Designing a minibinder against the bacterial endoribonuclease YbeY

What is the target? It is YbeY, a bacterial endoribonuclease that takes part in RNA processing; the chain used here may be one domain of it. The binder is a 65-residue minibinder. Structures and outcomes alike are computed, not measured: each effect comes from comparing the interface scores that a structure prediction model gives before and after a change.

Target sequence: MNIVLDINKKSYCRVSKEFLKRIISKTIKLSSCDFQGLKTANVSIALVSENESRKINKKCRQISKSTDILSFSNYKNTKTIKGDSNKNIFLGELIICCEYIKKSVKINRNSFKKEMTYAVSHGTLHLLGFHHGEGMFNIQDKVTNSLT

Starting design: MQQVLGASVKKKDGKWYLIVRVRFASGIEEDMEFELPVSSEEEARKVAESVLRDPSYFFSQYGHA

Where does the binder sit? The target's site mixes several surfaces. Its strands offer nonpolar Ile7, Ala46, Phe72, Phe90 and Ile95 beside polar Asn8, Ser44, Ser73 and acidic Glu93. Its helices add Ile56, Lys59, Cys60, Arg61, His122 and His126, and its loops add Asn74 and His132. In the starting design, which is the first reference, the binder's Phe24 packs against target Phe72, Glu93 and Ile95, while its C-terminal Ala65 makes backbone hydrogen bonds to the three histidines.

1. What if two polar binder residues become larger and less polar, through Q2F in the N-terminal loop and S60M in helix 2? In the reference, Gln2 packs against target Phe90 and Ser60 against target Ser73. The pair is strongly disfavored by the calculation, and the reference stays. The model gives no reliable placement for this variant, so its new contacts cannot be read and the cause remains open.

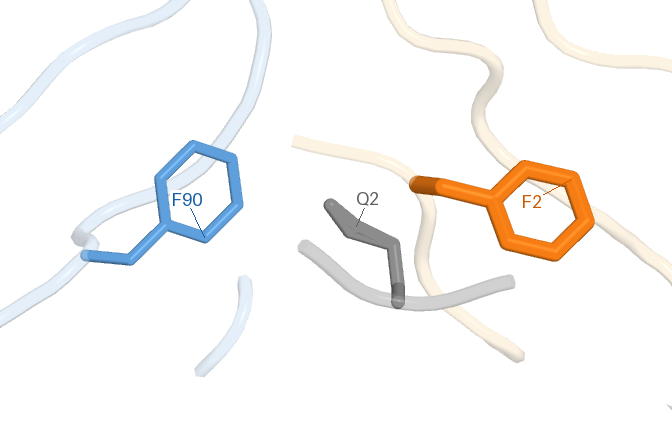
Close-up of Q2F laid onto the earlier design's pose, with the old side chain in gray, the new one in orange and target Phe90 in blue. Each close-up shows one of several predicted models, with close polar atoms joined by dashes; only those that persist from model to model count as bonds in the text.

2. Can a hydroxyl group be added at one aromatic residue and removed from another? F24Y changes strand 2, where Phe24 packs against target Phe72, Glu93 and Ile95. Y62F changes helix 2, where Tyr62 makes only slight contact with target Cys60, Arg61 and Phe72. Together they are predicted to bind far more weakly, so neither is kept. The variant's position is too uncertain to show which mutation matters, or why.

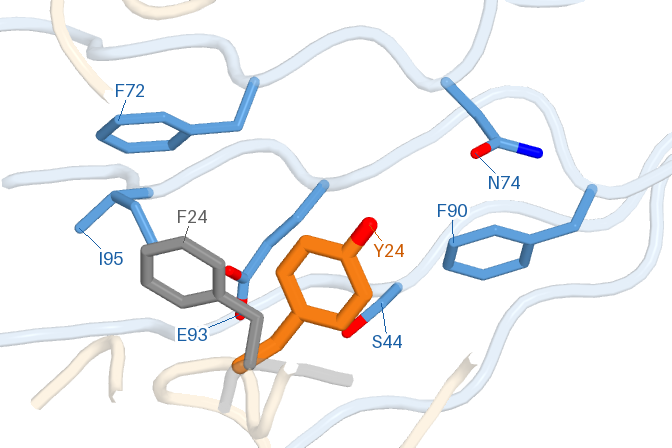
Close-up of F24Y, with target residues including Phe72, Phe90, Glu93 and Ile95.

3. Does position 24 need a ring, or will a branched nonpolar chain do? This round pairs F24L with M32F in strand 3, where Met32 only grazes target Lys59. Phe24 still has its contacts with target Phe72, Glu93 and Ile95. The variant comes out far behind in the prediction, and the reference is unchanged. Leucine is smaller than phenylalanine and has no ring, which may leave the target's nonpolar surface less well covered, but no dependable pose is available to test that.

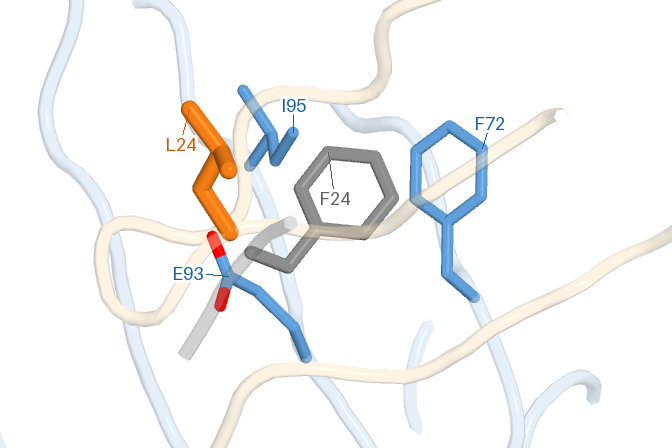
Close-up of F24L laid onto the earlier design's pose, with target Phe72, Glu93 and Ile95.

4. How do a smaller strand residue and a different polar tail residue fare together? The mutations are M32G in strand 3 and H64N in the C-terminal loop. Met32 lies near target Lys59, whereas His64 pairs backbone to backbone with target Ser71 and packs against target His126. The combination is computed to be unfavorable, and the reference holds. Its contacts cannot be placed with confidence; asparagine's lack of an aromatic ring to set against His126 is one possible reason.

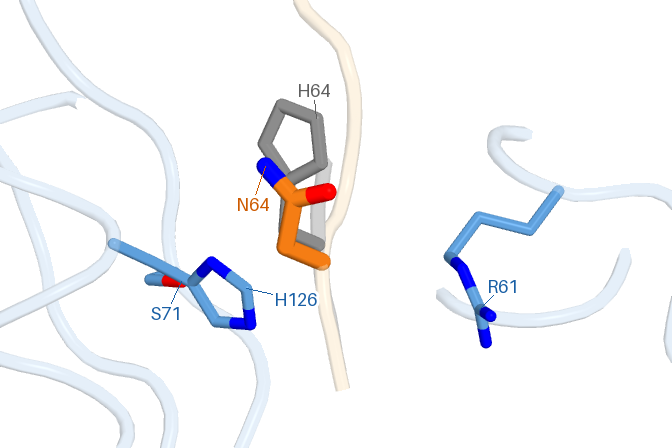
Close-up of H64N, with target Arg61, Ser71 and His126.

5. What do slightly bigger nonpolar side chains do in two loops? A25L and G63A are made together. Ala25 offers a backbone hydrogen bond to target Glu93, and Gly63 has only slight contact with target Arg61, Ser71 and Phe72. The pair is predicted to bind much more tightly and becomes the new reference. Leu25 keeps the backbone bond, adds one to Asn8, and packs against Ala46, Glu93 and Ile95; Ala63 packs against Arg61 and Phe72. The whole pose also shifts: Met1 reaches Ile56, Gln2 trades Phe90 for a hydrogen bond to Glu93, and Phe24 gives up Phe72 and Ile95 for Phe90. Added nonpolar cover is a likely reason, though the two mutations cannot be separated.

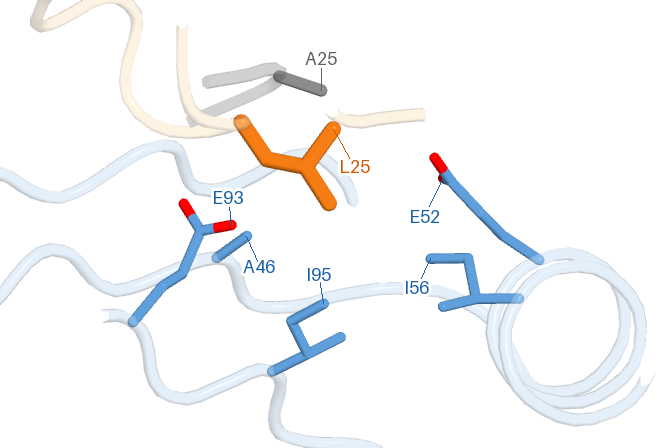
Close-up of A25L, the old binder laid onto the new pose, with target Ala46, Glu52, Ile56, Glu93 and Ile95.

6. What happens at the edge of strand 3 when an acid loses its charge and a phenylalanine becomes a histidine? E33Q and F34H both sit beside target Asn74, which the old residues barely meet. The pair comes out ahead in the prediction, and both mutations are carried forward. Gln33 still makes only slight contact, while His34 now packs against Asn74. A polar ring may suit this polar neighbor better than a phenylalanine does, although the loss of charge at position 33 could also contribute.

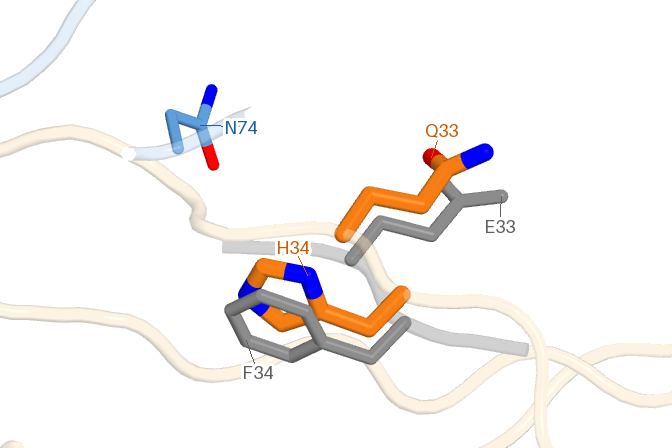
Close-up of F34H and E33Q, with target Asn74.

7. Can strand 3 lose another negative charge while the C-terminal loop gains a long, positive side chain? The mutations are E30Q and A63R. In the reference, Glu30 packs against target Phe90, and Ala63 against target Arg61 and Phe72. The variant is predicted to be strongly deleterious, so the reference stays. Gln30's side chain gains hydrogen bonds to the backbone of Asp6 and Asn8 and to Ser44, but the pose moves. Arg63 leaves Arg61 and Phe72 for Asn86, and His64 loses a backbone bond to Ser71. Repulsion between two arginines is a plausible cause.

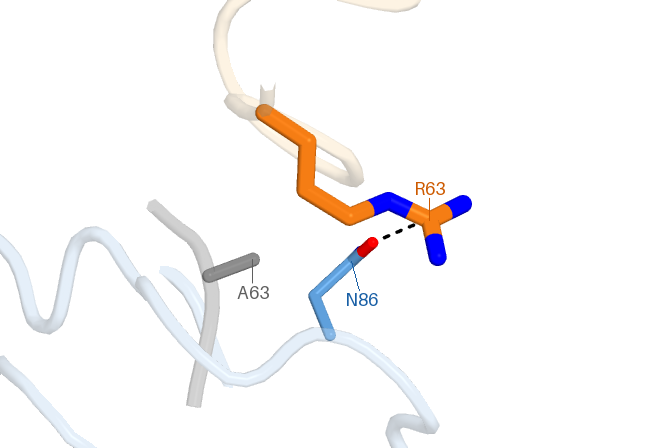
Close-up of A63R, the old binder laid onto the new pose, with target Asn86.

8. Will other side chains serve at positions 2 and 24? Q2H keeps a polar group in the N-terminal loop, and F24M puts a flexible nonpolar chain in strand 2. Gln2 packs against target Phe72 and hydrogen-bonds to Glu93; Phe24 packs against Phe90 and Glu93. The pair is disfavored by the calculation and is not kept. His2 repeats Gln2's contacts, and Met24 even adds Ser44, but Ile28 loses Phe90 and His64 loses a backbone bond to Ser71. Methionine's missing aromatic ring may matter beside Phe90.

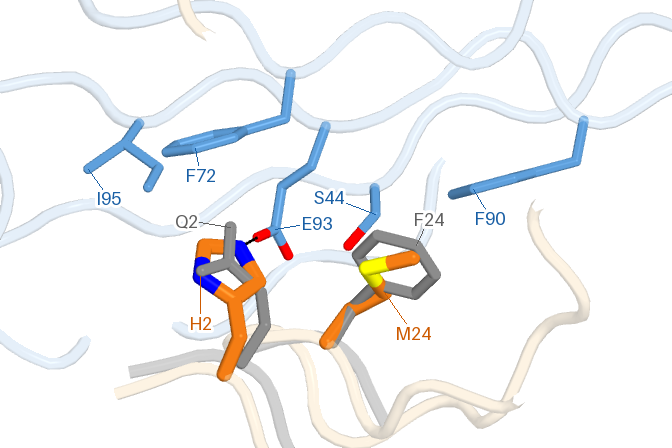
Close-up of F24M and Q2H, with target residues including Ser44, Phe72, Phe90 and Glu93.

9. What if two phenylalanines each gain a hydroxyl? F24Y is tried again, now with F59Y in helix 2. Phe24 packs against target Phe90 and Glu93, and Phe59 against target Phe72. The variant is predicted to bind more weakly, leaving the reference in place. Both tyrosines keep the same listed neighbors, so the contacts do not explain the loss. The added polar groups may simply be costly at nonpolar contacts.

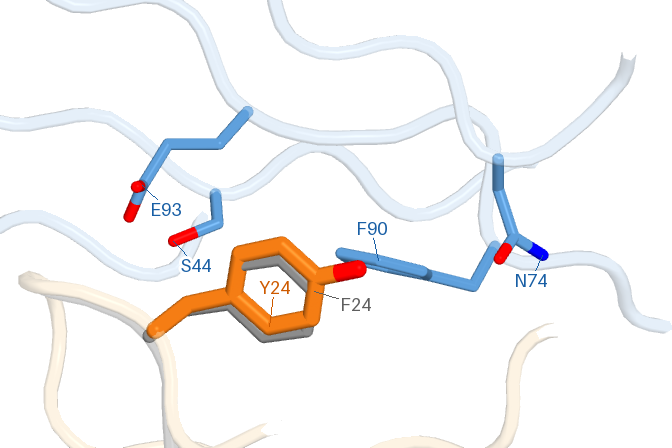
Close-up of F24Y, with target Ser44, Asn74, Phe90 and Glu93.

10. Can bulk move along the C-terminal tail, away from position 63 and onto position 65? A63G removes a methyl group that packs against target Arg61 and Phe72. A65I enlarges a residue that packs against Arg61 and makes backbone hydrogen bonds to His122, His126 and His132. The pair falls behind in the prediction, and Ala63 and Ala65 remain. Ile65 keeps those bonds and adds contact with Thr67 and Leu70, whereas Gly63 makes only slight contact. The lost methyl packing may outweigh the gain.

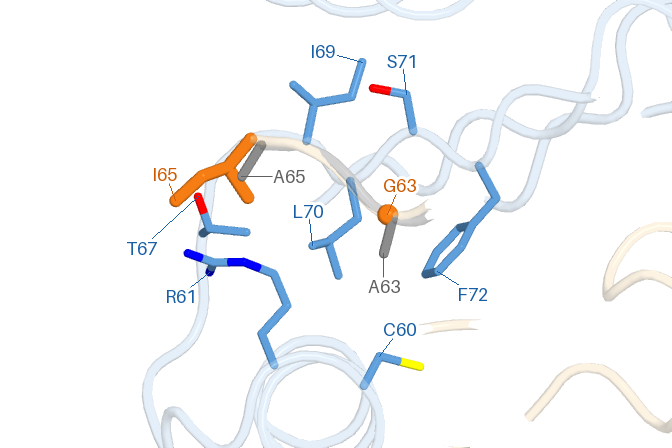
Close-up of A65I and A63G, with target residues including Arg61, Thr67, Leu70 and Phe72.

11. What follows from making strand 3 less polar while shrinking a helix residue? E30V, Q33L and Y62S come together. Glu30 packs against target Phe90, Gln33 lies near Asn74, and Tyr62 pairs backbone to backbone with Ser73. The trio is computed to be favorable and forms the new reference. Val30 still packs against Phe90, Leu33 still only approaches Asn74, and Ser62 keeps the backbone pairing while now packing against Ser73. An uncharged, nonpolar residue may suit Phe90 better than glutamate, but no single mutation can claim the gain.

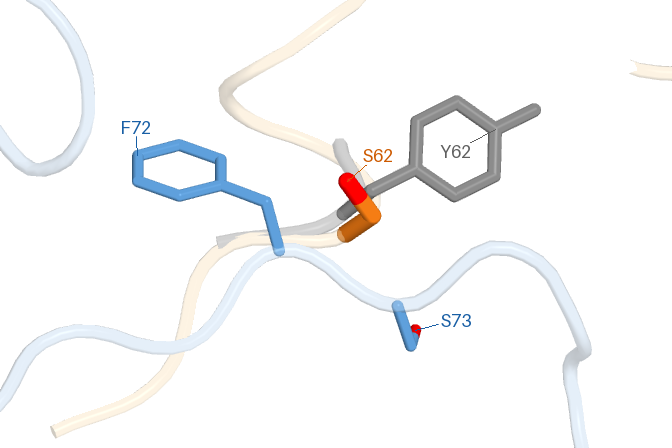
Close-up of Y62S, with target Phe72 and Ser73.

12. Would a large aromatic residue reach further from position 25, alongside a positive charge in strand 3? The mutations are L25Y and M32K. Leu25 makes backbone hydrogen bonds to target Asn8 and Glu93 and packs against Ala46, Glu93 and Ile95; Met32 packs against Asn74. The variant is strongly disfavored by the calculation, so the reference stands. Yet Tyr25 keeps all those contacts and adds Lys10 and Ile56, while Lys32's side chain bonds to the backbone of Ser73. More contacts do not explain a poorer result; tyrosine's size may strain the fit.

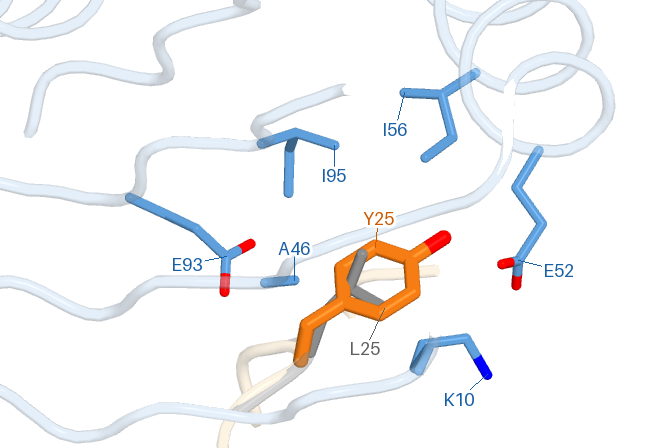
Close-up of L25Y, with target residues including Lys10, Ala46, Ile56, Glu93 and Ile95.

13. Can bulk be taken from one loop and added to the other? L25A trims the side chain that packs against target Ala46, Glu93 and Ile95, and A63V enlarges the one against Arg61 and Phe72. Together they are predicted to be deleterious, and neither is adopted. Ala25 keeps its backbone bonds to Asn8 and Glu93 but loses the side-chain packing. Val63 adds Cys60, while Met1 loses Cys60 and His64 loses a backbone bond to Ser71. The exposed nonpolar patch near position 25 is a likely cost.

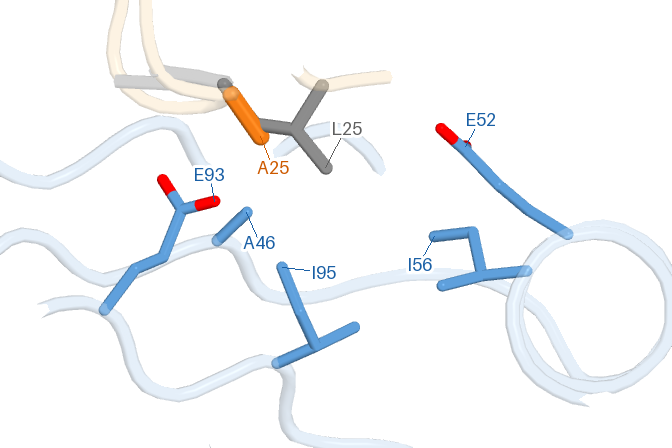
Close-up of L25A, with target Ala46, Glu52, Ile56, Glu93 and Ile95.

14. Does leucine at position 24 behave differently in the newer pose? F24L returns, this time with F59Y. Binder Phe24 packs against target Phe90 and Glu93, and binder Phe59 against target Phe72. The pair lands far behind in the prediction, and the reference is retained. Leu24 keeps its neighbors and adds Phe72; Tyr59 adds target Lys59 and Cys60. However, Ser26 loses Ile7 and Ser44, and Ser60 loses Cys60. Loss of the ring at position 24 may contribute, though the second mutation clouds the matter.

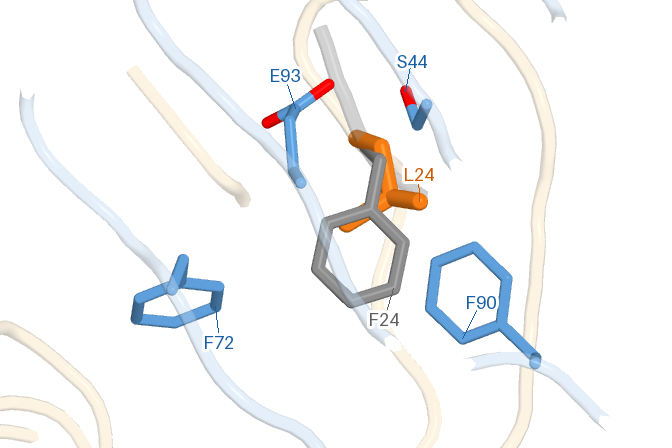
Close-up of F24L, with target Ser44, Phe72, Phe90 and Glu93.

15. How sensitive is strand 3 to two modest swaps? V30I lengthens the nonpolar side chain against target Phe90, and M32Q replaces the methionine that packs against Asn74. The outcome is predicted to be essentially neutral, so the reference keeps Val30 and Met32. Ile30 still packs against Phe90, and Gln32 hydrogen-bonds to Asn74. The similar nonpolar character of valine and isoleucine fits this result, as does a polar partner for Asn74.

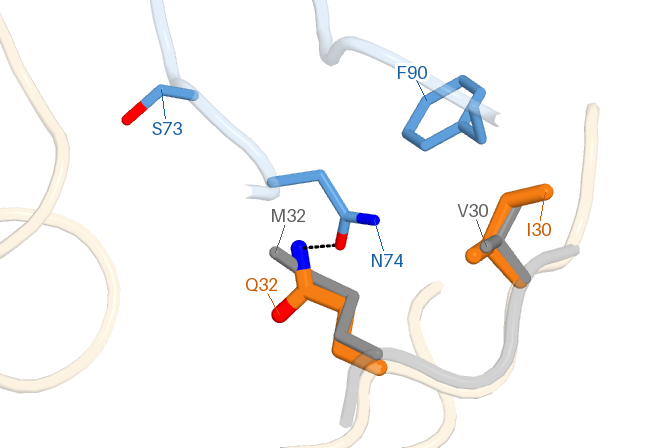
Close-up of M32Q and V30I, with target Ser73, Asn74 and Phe90.

16. What if the C-terminal tail becomes much bulkier while position 25 shrinks? L25A, A63F and A65I are combined. Leu25 packs against target Ala46, Glu93 and Ile95, Ala63 against Arg61 and Phe72, and Ala65 makes backbone bonds to the three histidines. The set is predicted to bind far more weakly and is dropped. Phe63 adds Cys60 and Leu70, and Ile65 gains Arg61 while keeping its bonds. But Ala25 loses its packing, Met1 and Ser60 lose Cys60, and His64 loses a backbone bond to Ser71. New bulk at the tail apparently does not compensate.

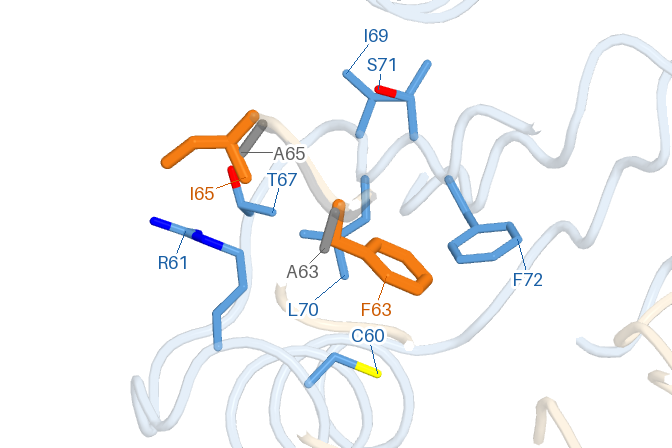
Close-up of A65I and A63F, with target residues including Cys60, Arg61, Leu70 and Phe72.

17. Can the strand 2 region take a charge and a larger polar ring? F24R, S26H and M32L are made at once. Phe24 packs against target Phe90 and Glu93. Ser26, in the following loop, packs against Asp6, Ile7 and Ser44, hydrogen-bonds to Ser44, and makes a backbone bond to Glu93. Met32 packs against Asn74. The trio is computed to be highly unfavorable, and the reference remains. No trustworthy placement emerges, but a charged arginine is a doubtful replacement for a ring facing Phe90.

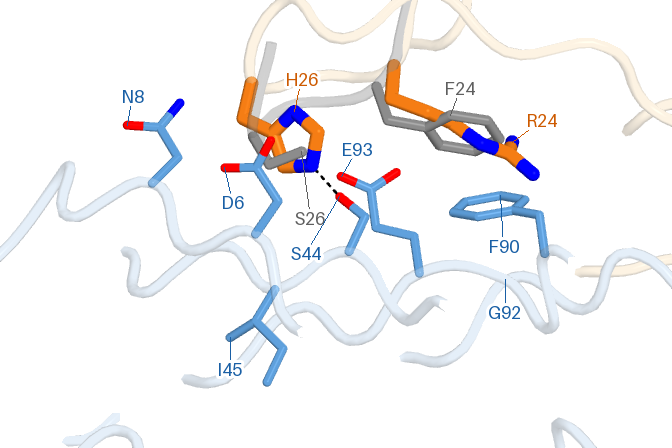
Close-up of S26H and F24R, with target residues including Asp6, Ser44, Phe90 and Glu93.

18. Could a small polar residue at position 25 use target Glu93 instead of packing against its nonpolar neighbors? L25S tests this beside S60A in helix 2. Leu25 packs against Ala46, Glu93 and Ile95, and Ser60 against Cys60. The pair is predicted to bind more weakly, so both old residues stay. Ser25 keeps the backbone bonds and gains a side-chain hydrogen bond to Glu93, but loses the packing; Ala60 still meets Cys60. One polar bond may not repay the lost nonpolar cover.

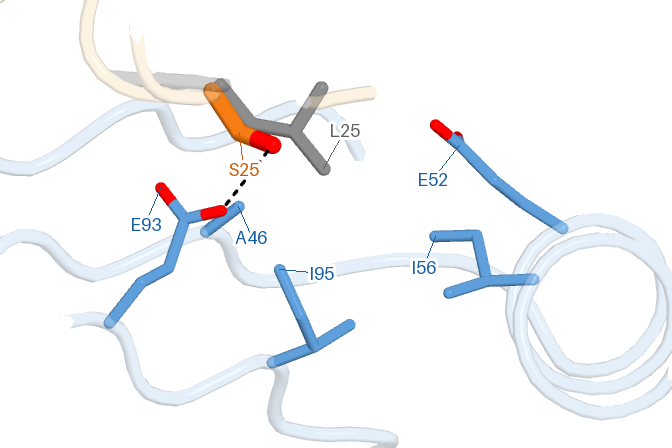
Close-up of L25S, with target Ala46, Glu52, Ile56, Glu93 and Ile95.

19. What if the first two residues exchange character, polar for nonpolar and the reverse? M1Q replaces a methionine that packs against target Ile56, Lys59 and Cys60. Q2I replaces a glutamine that packs against Phe72 and hydrogen-bonds to Glu93. The double change is heavily disfavored by the calculation, and the reference is kept. Gln1 only skims Lys59; Ile2 still packs against Phe72 but cannot hydrogen-bond to Glu93 through its side chain. Ser26 also loses Ile7 and Ser44. Each swap seems to put the wrong polarity in its place.

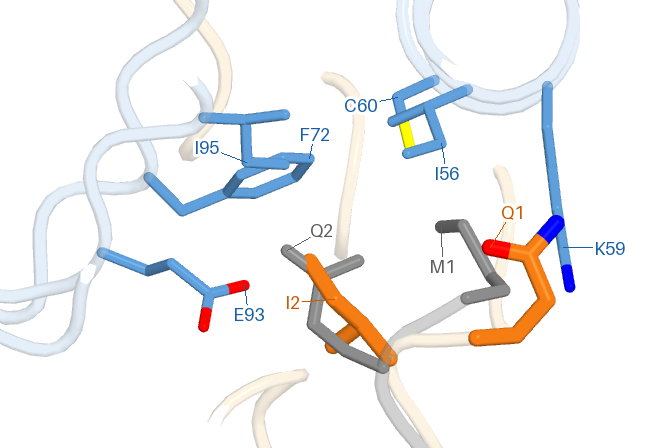
Close-up of Q2I and M1Q, with target residues including Ile56, Lys59, Cys60, Phe72 and Glu93.

Which design comes out best overall? It is the reference set in round 11, carrying A25L, E30V, E33L (by way of glutamine), F34H, Y62S and G63A. It is predicted to bind much more tightly than the starting design, and its modelled interface is a confident one. Whether it binds in reality is unknown.

Final design: MQQVLGASVKKKDGKWYLIVRVRFLSGIEVDMLHELPVSSEEEARKVAESVLRDPSYFFSQSAHA

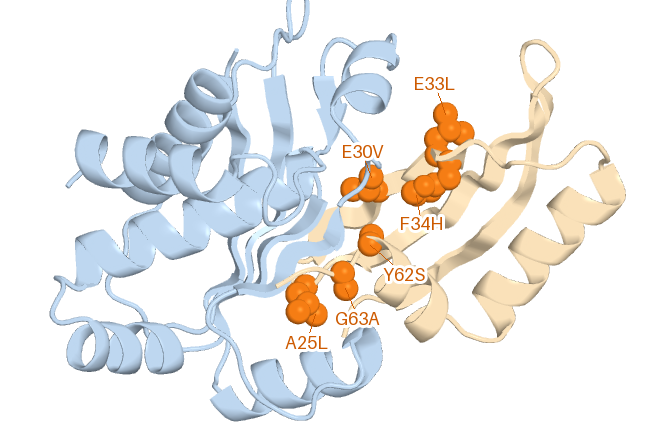
The whole final complex, with the target in pale blue, the binder in pale orange, and the side chains that differ from the start as orange spheres.

What does this target want from a binder? The predictions favor phenylalanine at position 24, against Phe90 and Glu93: tyrosine, leucine, methionine and arginine all fall behind there, though always alongside other mutations. Position 25 favors a mid-sized nonpolar side chain over Ala46 and Ile95. Alanine and serine give up that packing, and tyrosine does no better despite its extra contacts. At the N-terminus, nonpolar Met1 and polar Gln2 look worth keeping, the latter for its bond to Glu93.

In strand 3, position 30 accepts valine or isoleucine against Phe90, while position 32 seems to tolerate glutamine near Asn74. In the C-terminal loop, alanine is the favored size at position 63, as glycine, valine, phenylalanine and arginine all appear in weaker variants. Leaving Ala65 small and its backbone bonds to the three histidines intact is the safer course. What is best avoided is charge or extra polarity against Phe90, a second arginine beside Arg61, and the assumption that more contacts mean a better binder. Because every round changes at least two residues, these remain leanings of the predictions, not proven rules.